The target is an unannotated protein from Actinomycetes, possibly a single domain of it: MALGIIGSPELLFLDEPTTGFDPEARRSFWELIRTLKSEGTTILLTTHYLDEAQELADRVGVINNGKIIEIATPATLGGRNNAPAKVMWLENGISKELLTSNPTDEVIKLSKQFNGPIPELQVLRPNLEEIYLRMIGELK

The starting binder is a nanobody, numbered sequentially along its chain: QVQLVESGGGLVQAGGSLRLSCAASGFDVGYYIMYWYRQAPGKEREWVAAIYALYGPLEYADSVKGRFTISRDNAKNTVYLQMNSLKPEDTAVYYCYVGYGGEYWGQGTQVTVSA

A model of the two together, with the target as the first chain:
Amino acid sequence: MALGIIGSPELLFLDEPTTGFDPEARRSFWELIRTLKSEGTTILLTTHYLDEAQELADRVGVINNGKIIEIATPATLGGRNNAPAKVMWLENGISKELLTSNPTDEVIKLSKQFNGPIPELQVLRPNLEEIYLRMIGELK
Amino acid sequence: QVQLVESGGGLVQAGGSLRLSCAASGFDVGYYIMYWYRQAPGKEREWVAAIYALYGPLEYADSVKGRFTISRDNAKNTVYLQMNSLKPEDTAVYYCYVGYGGEYWGQGTQVTVSA
Repeated sequence: MALGIIGSPELLFLDEPTTGFDPEARRSFWELIRTLKSEGTTILLTTHYLDEAQELADRVGVINNGKIIEIATPATLGGRNNAPAKVMWLENGISKELLTSNPTDEVIKLSKQFNGPIPELQVLRPNLEEIYLRMIGELK
Repeated sequence: QVQLVESGGGLVQAGGSLRLSCAASGFDVGYYIMYWYRQAPGKEREWVAAIYALYGPLEYADSVKGRFTISRDNAKNTVYLQMNSLKPEDTAVYYCYVGYGGEYWGQGTQVTVSA
């Protein structure tokens, strides 16, 4: 448990602070962090929970092989805000997918092939975890 | 201090080839996802290819698969786009892009494919 808040510090270091928390406890802790941020506290937080980084961080630093390889907002990490989207659907029970920077146009093209709803259509933007894994070379 | 500089564009006849280069400074290209985009006049910028960090996959837009190849030379800190079997519809300004702590685009290099 992180206990660095009693004195209203200007700088707080938190090492994996929500490890072992249930979901309610994690969200309560997130609210505390947001409060401390609004009061002007500078917080350095480590986490392997990427949803936590997305919810709390103004900037995310990615470490690989002992080096910081990028510092960005959660929204821009690894070019996330400009990464191609994935369009997925079923075609005769077979999963199909493609990558595009214009998923609206691709869905419109697909709709012309189907007489009715496109089966199991999804348009997915890469989440923070997917981008992180691509940055360190672990995603296939 | 991040900088991306594209080069290698030009005029080429349909069926021809060009190799674009994106020289990078301020970061190591081997640790980032590097992208090629293009923008034809009056159209939105569209994704063309991506080369992922280290040993990650290469990805291509359907319109260029089998014709374009993205590659990287870490010693020169440079990303390449080899464009073969060029078509007039490939005419565009080609941009290199990286999300290194923000959005960084090169200034672009013009590719014009004549019929």

Nothing here is measured in a lab: structures and outcomes alike are computed predictions.

What do the binder substitutions I33F/Y100L, in CDR1 and CDR3, do? The mutant is predicted to bind worse than the starting design, which remains the baseline. I33 only grazes the target's G78, I131 and M135, and Y100 grazes its E70. The mutant cannot be placed reliably, so neither substitution can be singled out.

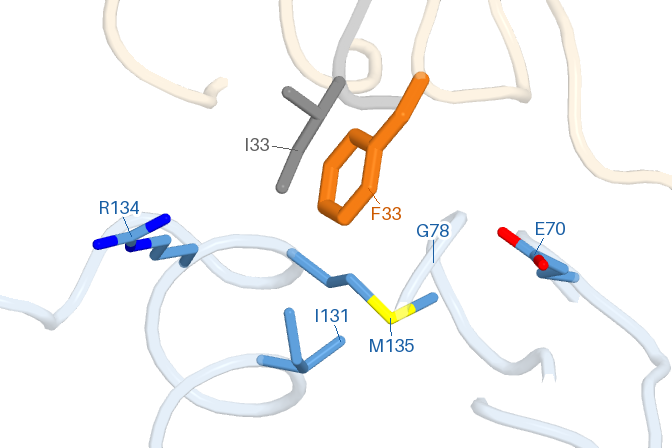
I33F near target G78, I131 and M135, with the old side chain gray, the new one orange and target residues blue. Here and below, any dashes link polar atoms that lie close in one sampled model; some don't hold up in repeat predictions, and the text doesn't count them.

How does G99Y/E103D, both in CDR3, fare? Computed binding goes down. G99 lies close to target E70, T76, G78 and G79, while E103 hydrogen-bonds to target N81 and N82. Tyrosine may crowd the space around position 99, but no dependable structure confirms this.

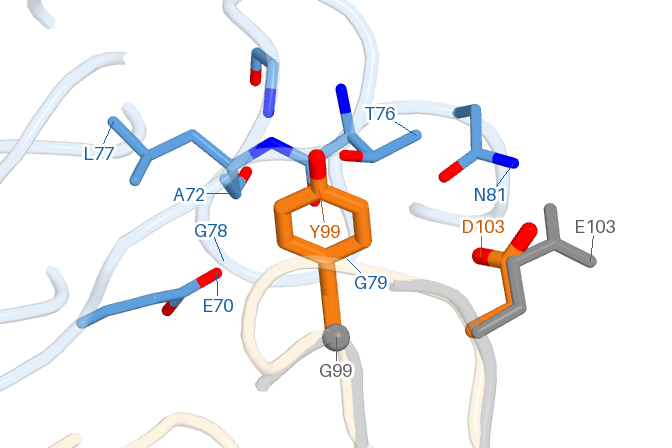
G99Y/E103D overlaid on the baseline pose, near target E70, T76, G78, G79 and N81.

What about I33V/G101I? This mutant is a poorer predicted binder, with an uncertain pose. Valine shortens a side chain that hardly reaches the target. G101 pairs its backbone with that of target I71, and branched isoleucine may restrict the conformation this takes. Either could be responsible.

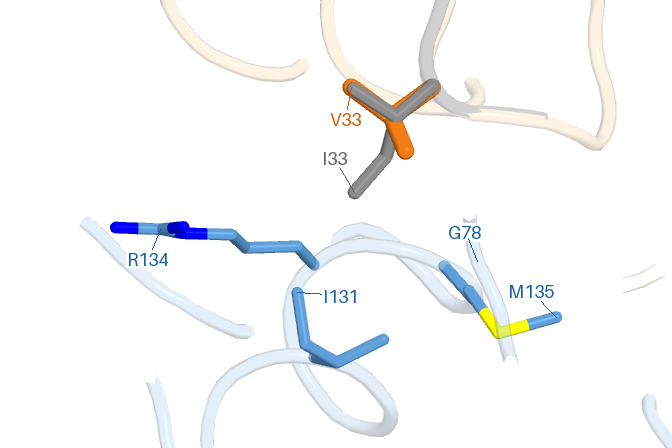
I33V overlaid on the baseline pose, near target G78, I131, R134 and M135.

What happens with G99K alone? It is predicted to be damaging. The new contacts are unresolved, but glycine's closeness to target T76, G78 and G79 suggests little room for a long, charged side chain.

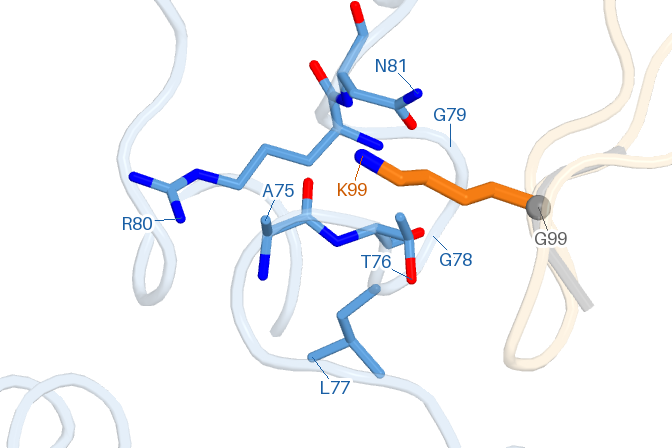
G99K overlaid on the baseline pose, beside target A75 through N81.

How does Y31F/E103Y compare? It is predicted to bind worse, and no clear pose emerges. Phenylalanine keeps the ring that Y31 rests against target I69, whereas tyrosine at 103 removes the carboxylate that hydrogen-bonds to target N81 and N82. That loss is a plausible cause, though it is not isolated.

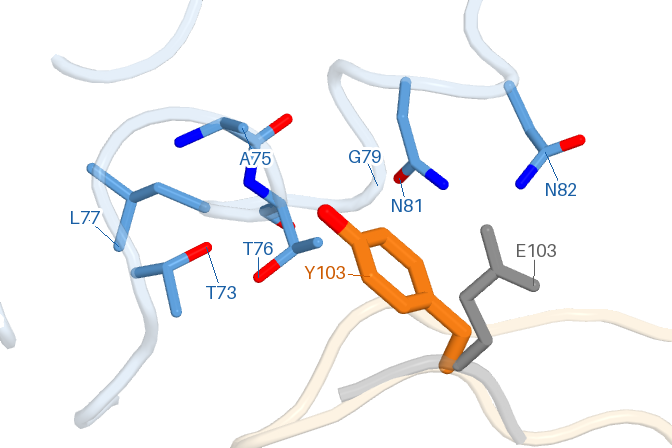
E103Y overlaid on the baseline pose, near target G79, N81 and N82.

What follows from Y52I/E59A in CDR2? Computed binding falls. In the baseline, Y52 lies against target R134 and E59 against target L99. Smaller side chains may give up that packing, although the mutant's placement is too uncertain to tell.

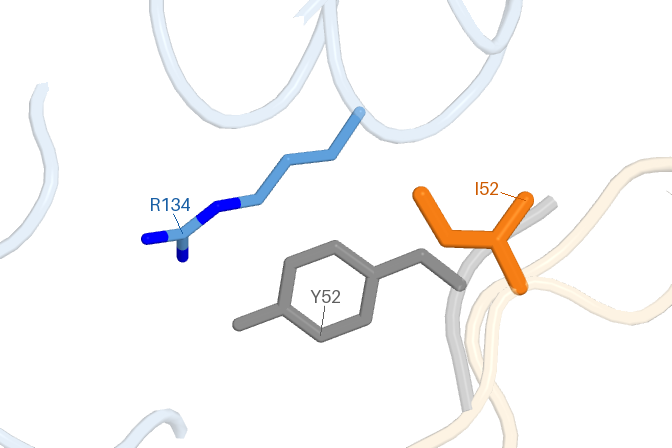
Y52I overlaid on the baseline pose, beside target R134.

What does Y32R in CDR1 do? The mutant is predicted to bind better and becomes the baseline. Like tyrosine, arginine packs against target I69 and hydrogen-bonds to its backbone. However, packing against target E70 disappears, as does binder Y31's contact with I69. A positive charge near acidic E70 may help, but the contacts alone do not explain the gain.

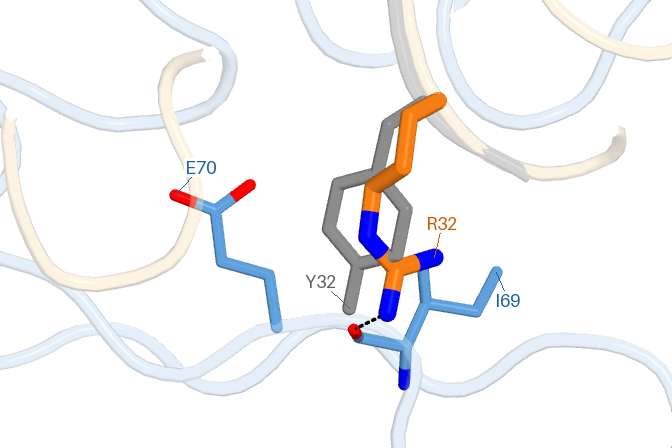
Y32R beside target I69 and E70.

How does A53Y/Y97S, in CDR2 and CDR3, turn out? It is a far poorer predicted binder, without a reliable pose. A53 sits against target M135 and forms a backbone hydrogen bond with target R134, a close approach that tyrosine may obstruct. Y97 covers target G79 and N82 and hydrogen-bonds to N82, which serine is probably too short to do.

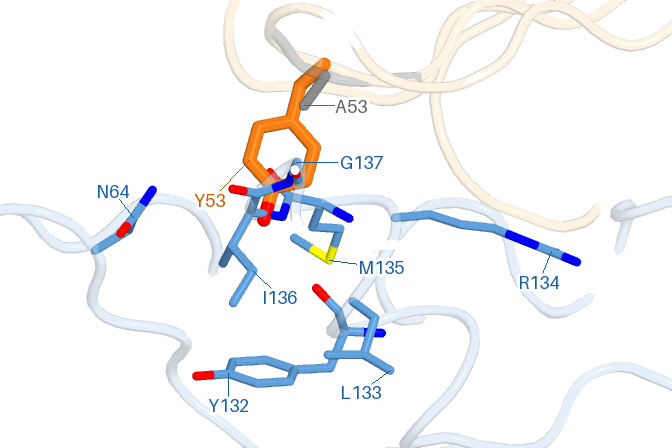
A53Y overlaid on the baseline pose, near target R134, M135 and I136.

What is the effect of Y55R/E103D? Computed binding goes up, and both substitutions join the baseline. Position 55 in CDR2 makes no lasting target contact as either residue, while D103 keeps the hydrogen bonds to target N81 and N82. The shorter acid appears sufficient for these amides, which casts more suspicion on G99Y in the earlier pairing. The source of the gain remains unclear.

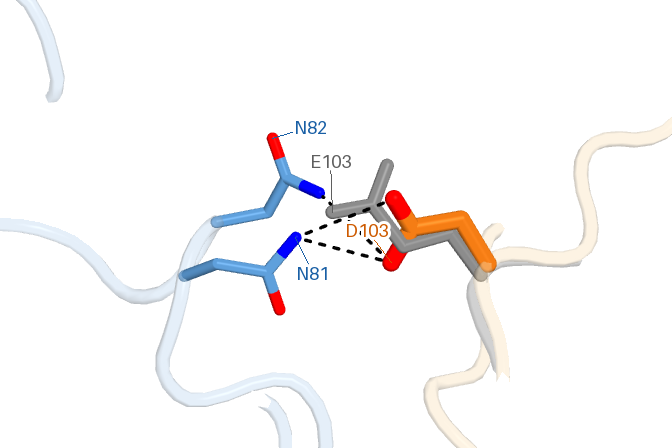
E103D beside target N81 and N82.

What does G99P/Y100S do to this baseline? It is predicted to be damaging. Proline gains packing against target G78 and G79, but serine only brushes target E70, where Y100 now packs. Binder Y35 also loses contact with target A83, and binder A53 loses its backbone bond to target R134. A stiffer loop or the missing ring may disturb the wider fit.

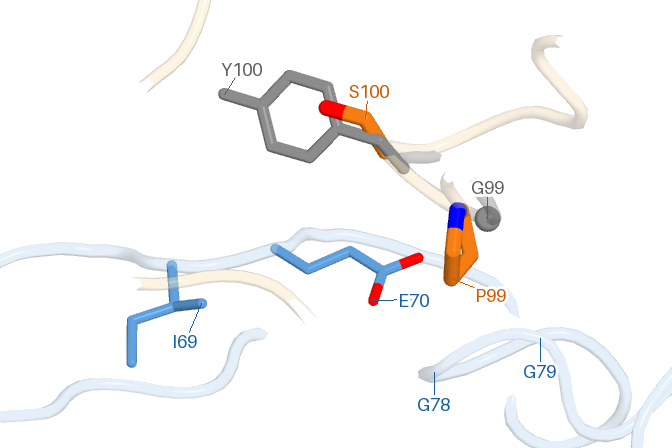
G99P/Y100S near target I69, E70, G78 and G79.

And I33S/Y35L, both in CDR1? The mutant is predicted to bind worse. Serine trades I33's packing against target R134 and M135 for contact with G78 and a hydrogen bond to E70. Leucine lacks Y35's hydroxyl, loses its bond to the target's G78 backbone and only skims A83.

The binder also shifts. Its R32 switches from the backbone of target I69 to that of I71, while Y52 and A53 lose their hydrogen bonds to target R134 and gain packing against M135 and I69, respectively. The new contacts apparently do not make up for the old.

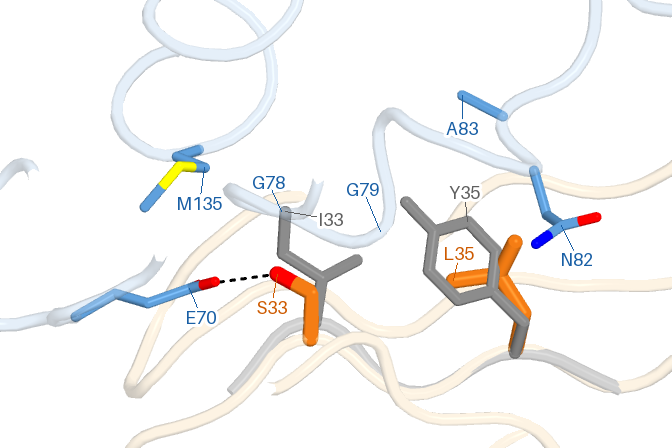
I33S/Y35L with the old binder overlaid on the new pose, near target E70, G78, A83 and M135.

How does L54I/L58T in CDR2 fare? It is a better predicted binder and is carried forward. Isoleucine lies against target I136 and G137 just as leucine does, and neither residue at 58 engages the target consistently. The different branching may fit more snugly, but the unchanged contacts leave the cause open.

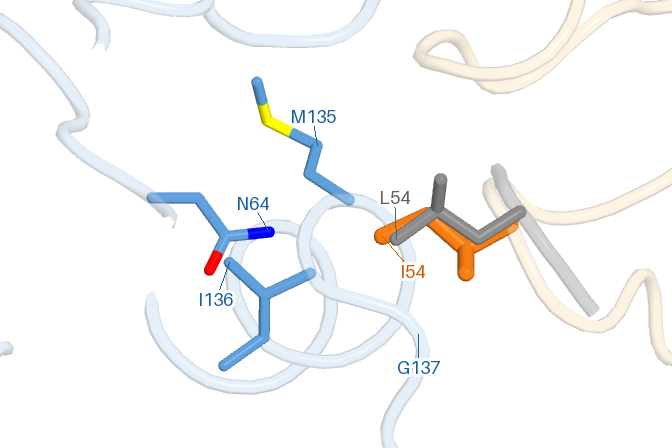
L54I near target N64, M135, I136 and G137.

What does D28T in CDR1 change? Computed binding stays about level, and the baseline is kept. Neither side chain has a stable target contact, which may be why removing the charge matters little.

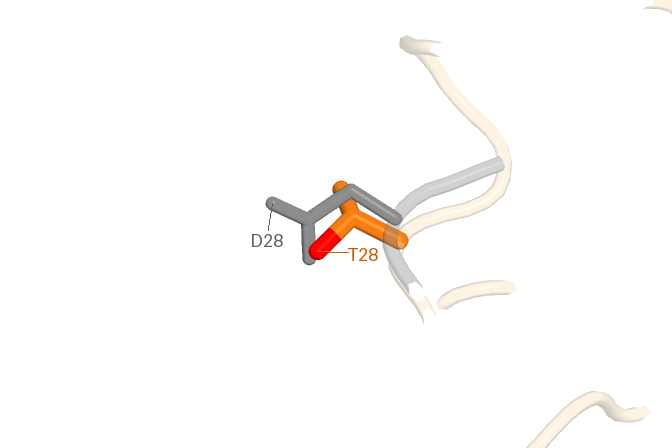
D28T, with no target residue close enough to draw.

What about G30S/M34I in the same loop? The pair is predicted to be tolerated, with no clear gain, and is not adopted. Both positions lack persistent contact with the target before and after.

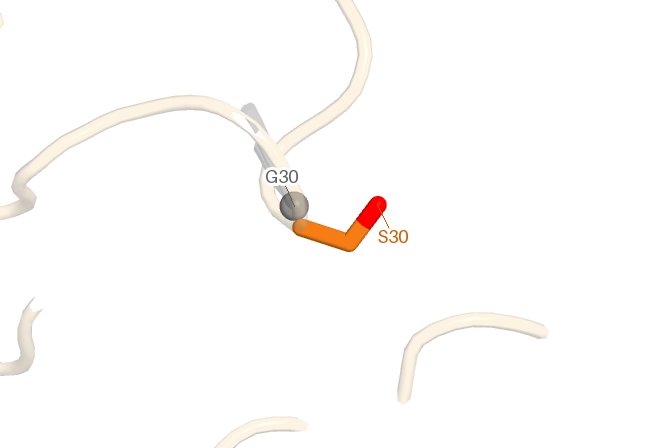
G30S, with no target residue close enough to draw.

What comes of Y52H/Y100P? Computed binding drops sharply. Y52 packs against and hydrogen-bonds to target R134, and Y100 leans on target E70. Histidine may not reach as far, while proline removes an aromatic ring and constrains CDR3. With no trustworthy pose, their shares of the loss are unknown.

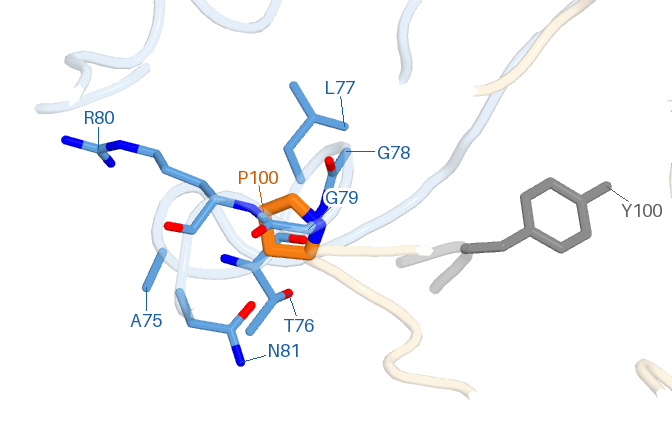
Y100P overlaid on the baseline pose, beside target A75 through N81.

How does D28T/R32S compare? It is predicted to be advantageous and becomes the baseline. T28 still has no stable target contact, and D28T alone makes little difference, which points to R32S. Serine gives up arginine's packing and hydrogen bond at target I69, but binder Y31 regains its place against I69. A small residue at 32 may let that ring settle.

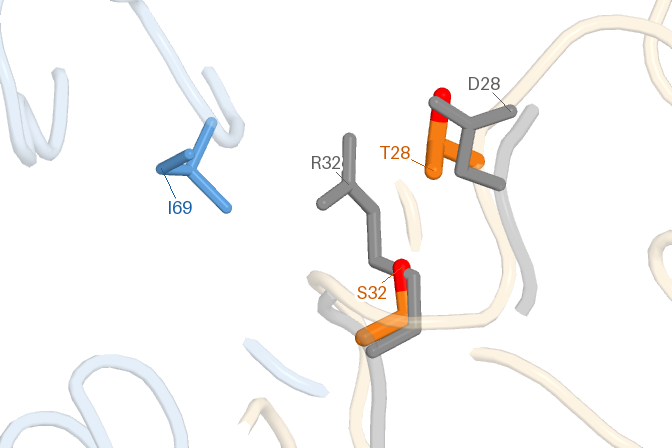
D28T/R32S, with target I69 drawn.

The best design overall carries D28T/R32S/L54I/Y55R/L58T/E103D from these steps, with S32 standing in place of the original Y32, and is predicted to bind far better than the start: QVQLVESGGGLVQAGGSLRLSCAASGFTVGYSIMYWYRQAPGKEREWVAAIYAIRGPTEYADSVKGRFTISRDNAKNTVYLQMNSLKPEDTAVYYCYVGYGGDYWGQGTQVTVSA

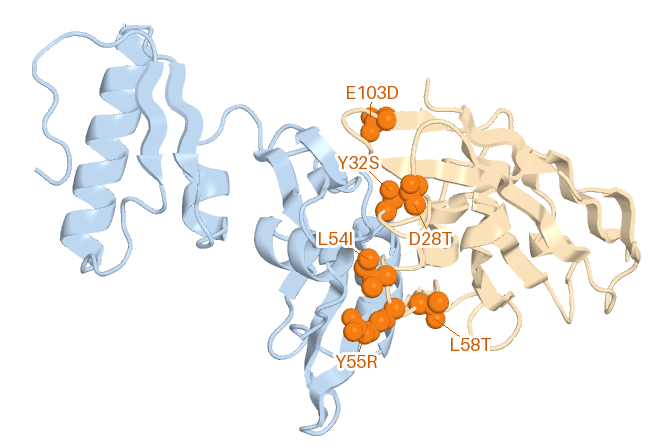
The final complex, with the target pale blue, the binder pale orange and side chains that differ from the start as orange spheres.

The predictions favor a binder that meets the target's loop from G78 to A83 with hydrogen-bonding tyrosines at 35, 37 and 97, plus an acid at 103 for target N81. Along target R134 to L139, they favor I33, tyrosine at 52, small alanine at 53 and an aliphatic residue such as I54. Binder Y31 and Y100 cover target I69 and E70, with the G101 backbone also bonding to E70, and a small serine suits position 32. Binder W47, E59 and D62 complete the modelled interface around target P84, L98, L99 and S101, though none is varied alone.

The predictions argue against replacing glycine at 99. On the weaker evidence of paired substitutions, they also disfavor adding bulk at 53 or 101, replacing I33, losing the acid at 103, and removing the tyrosines at 35, 52, 97 or 100.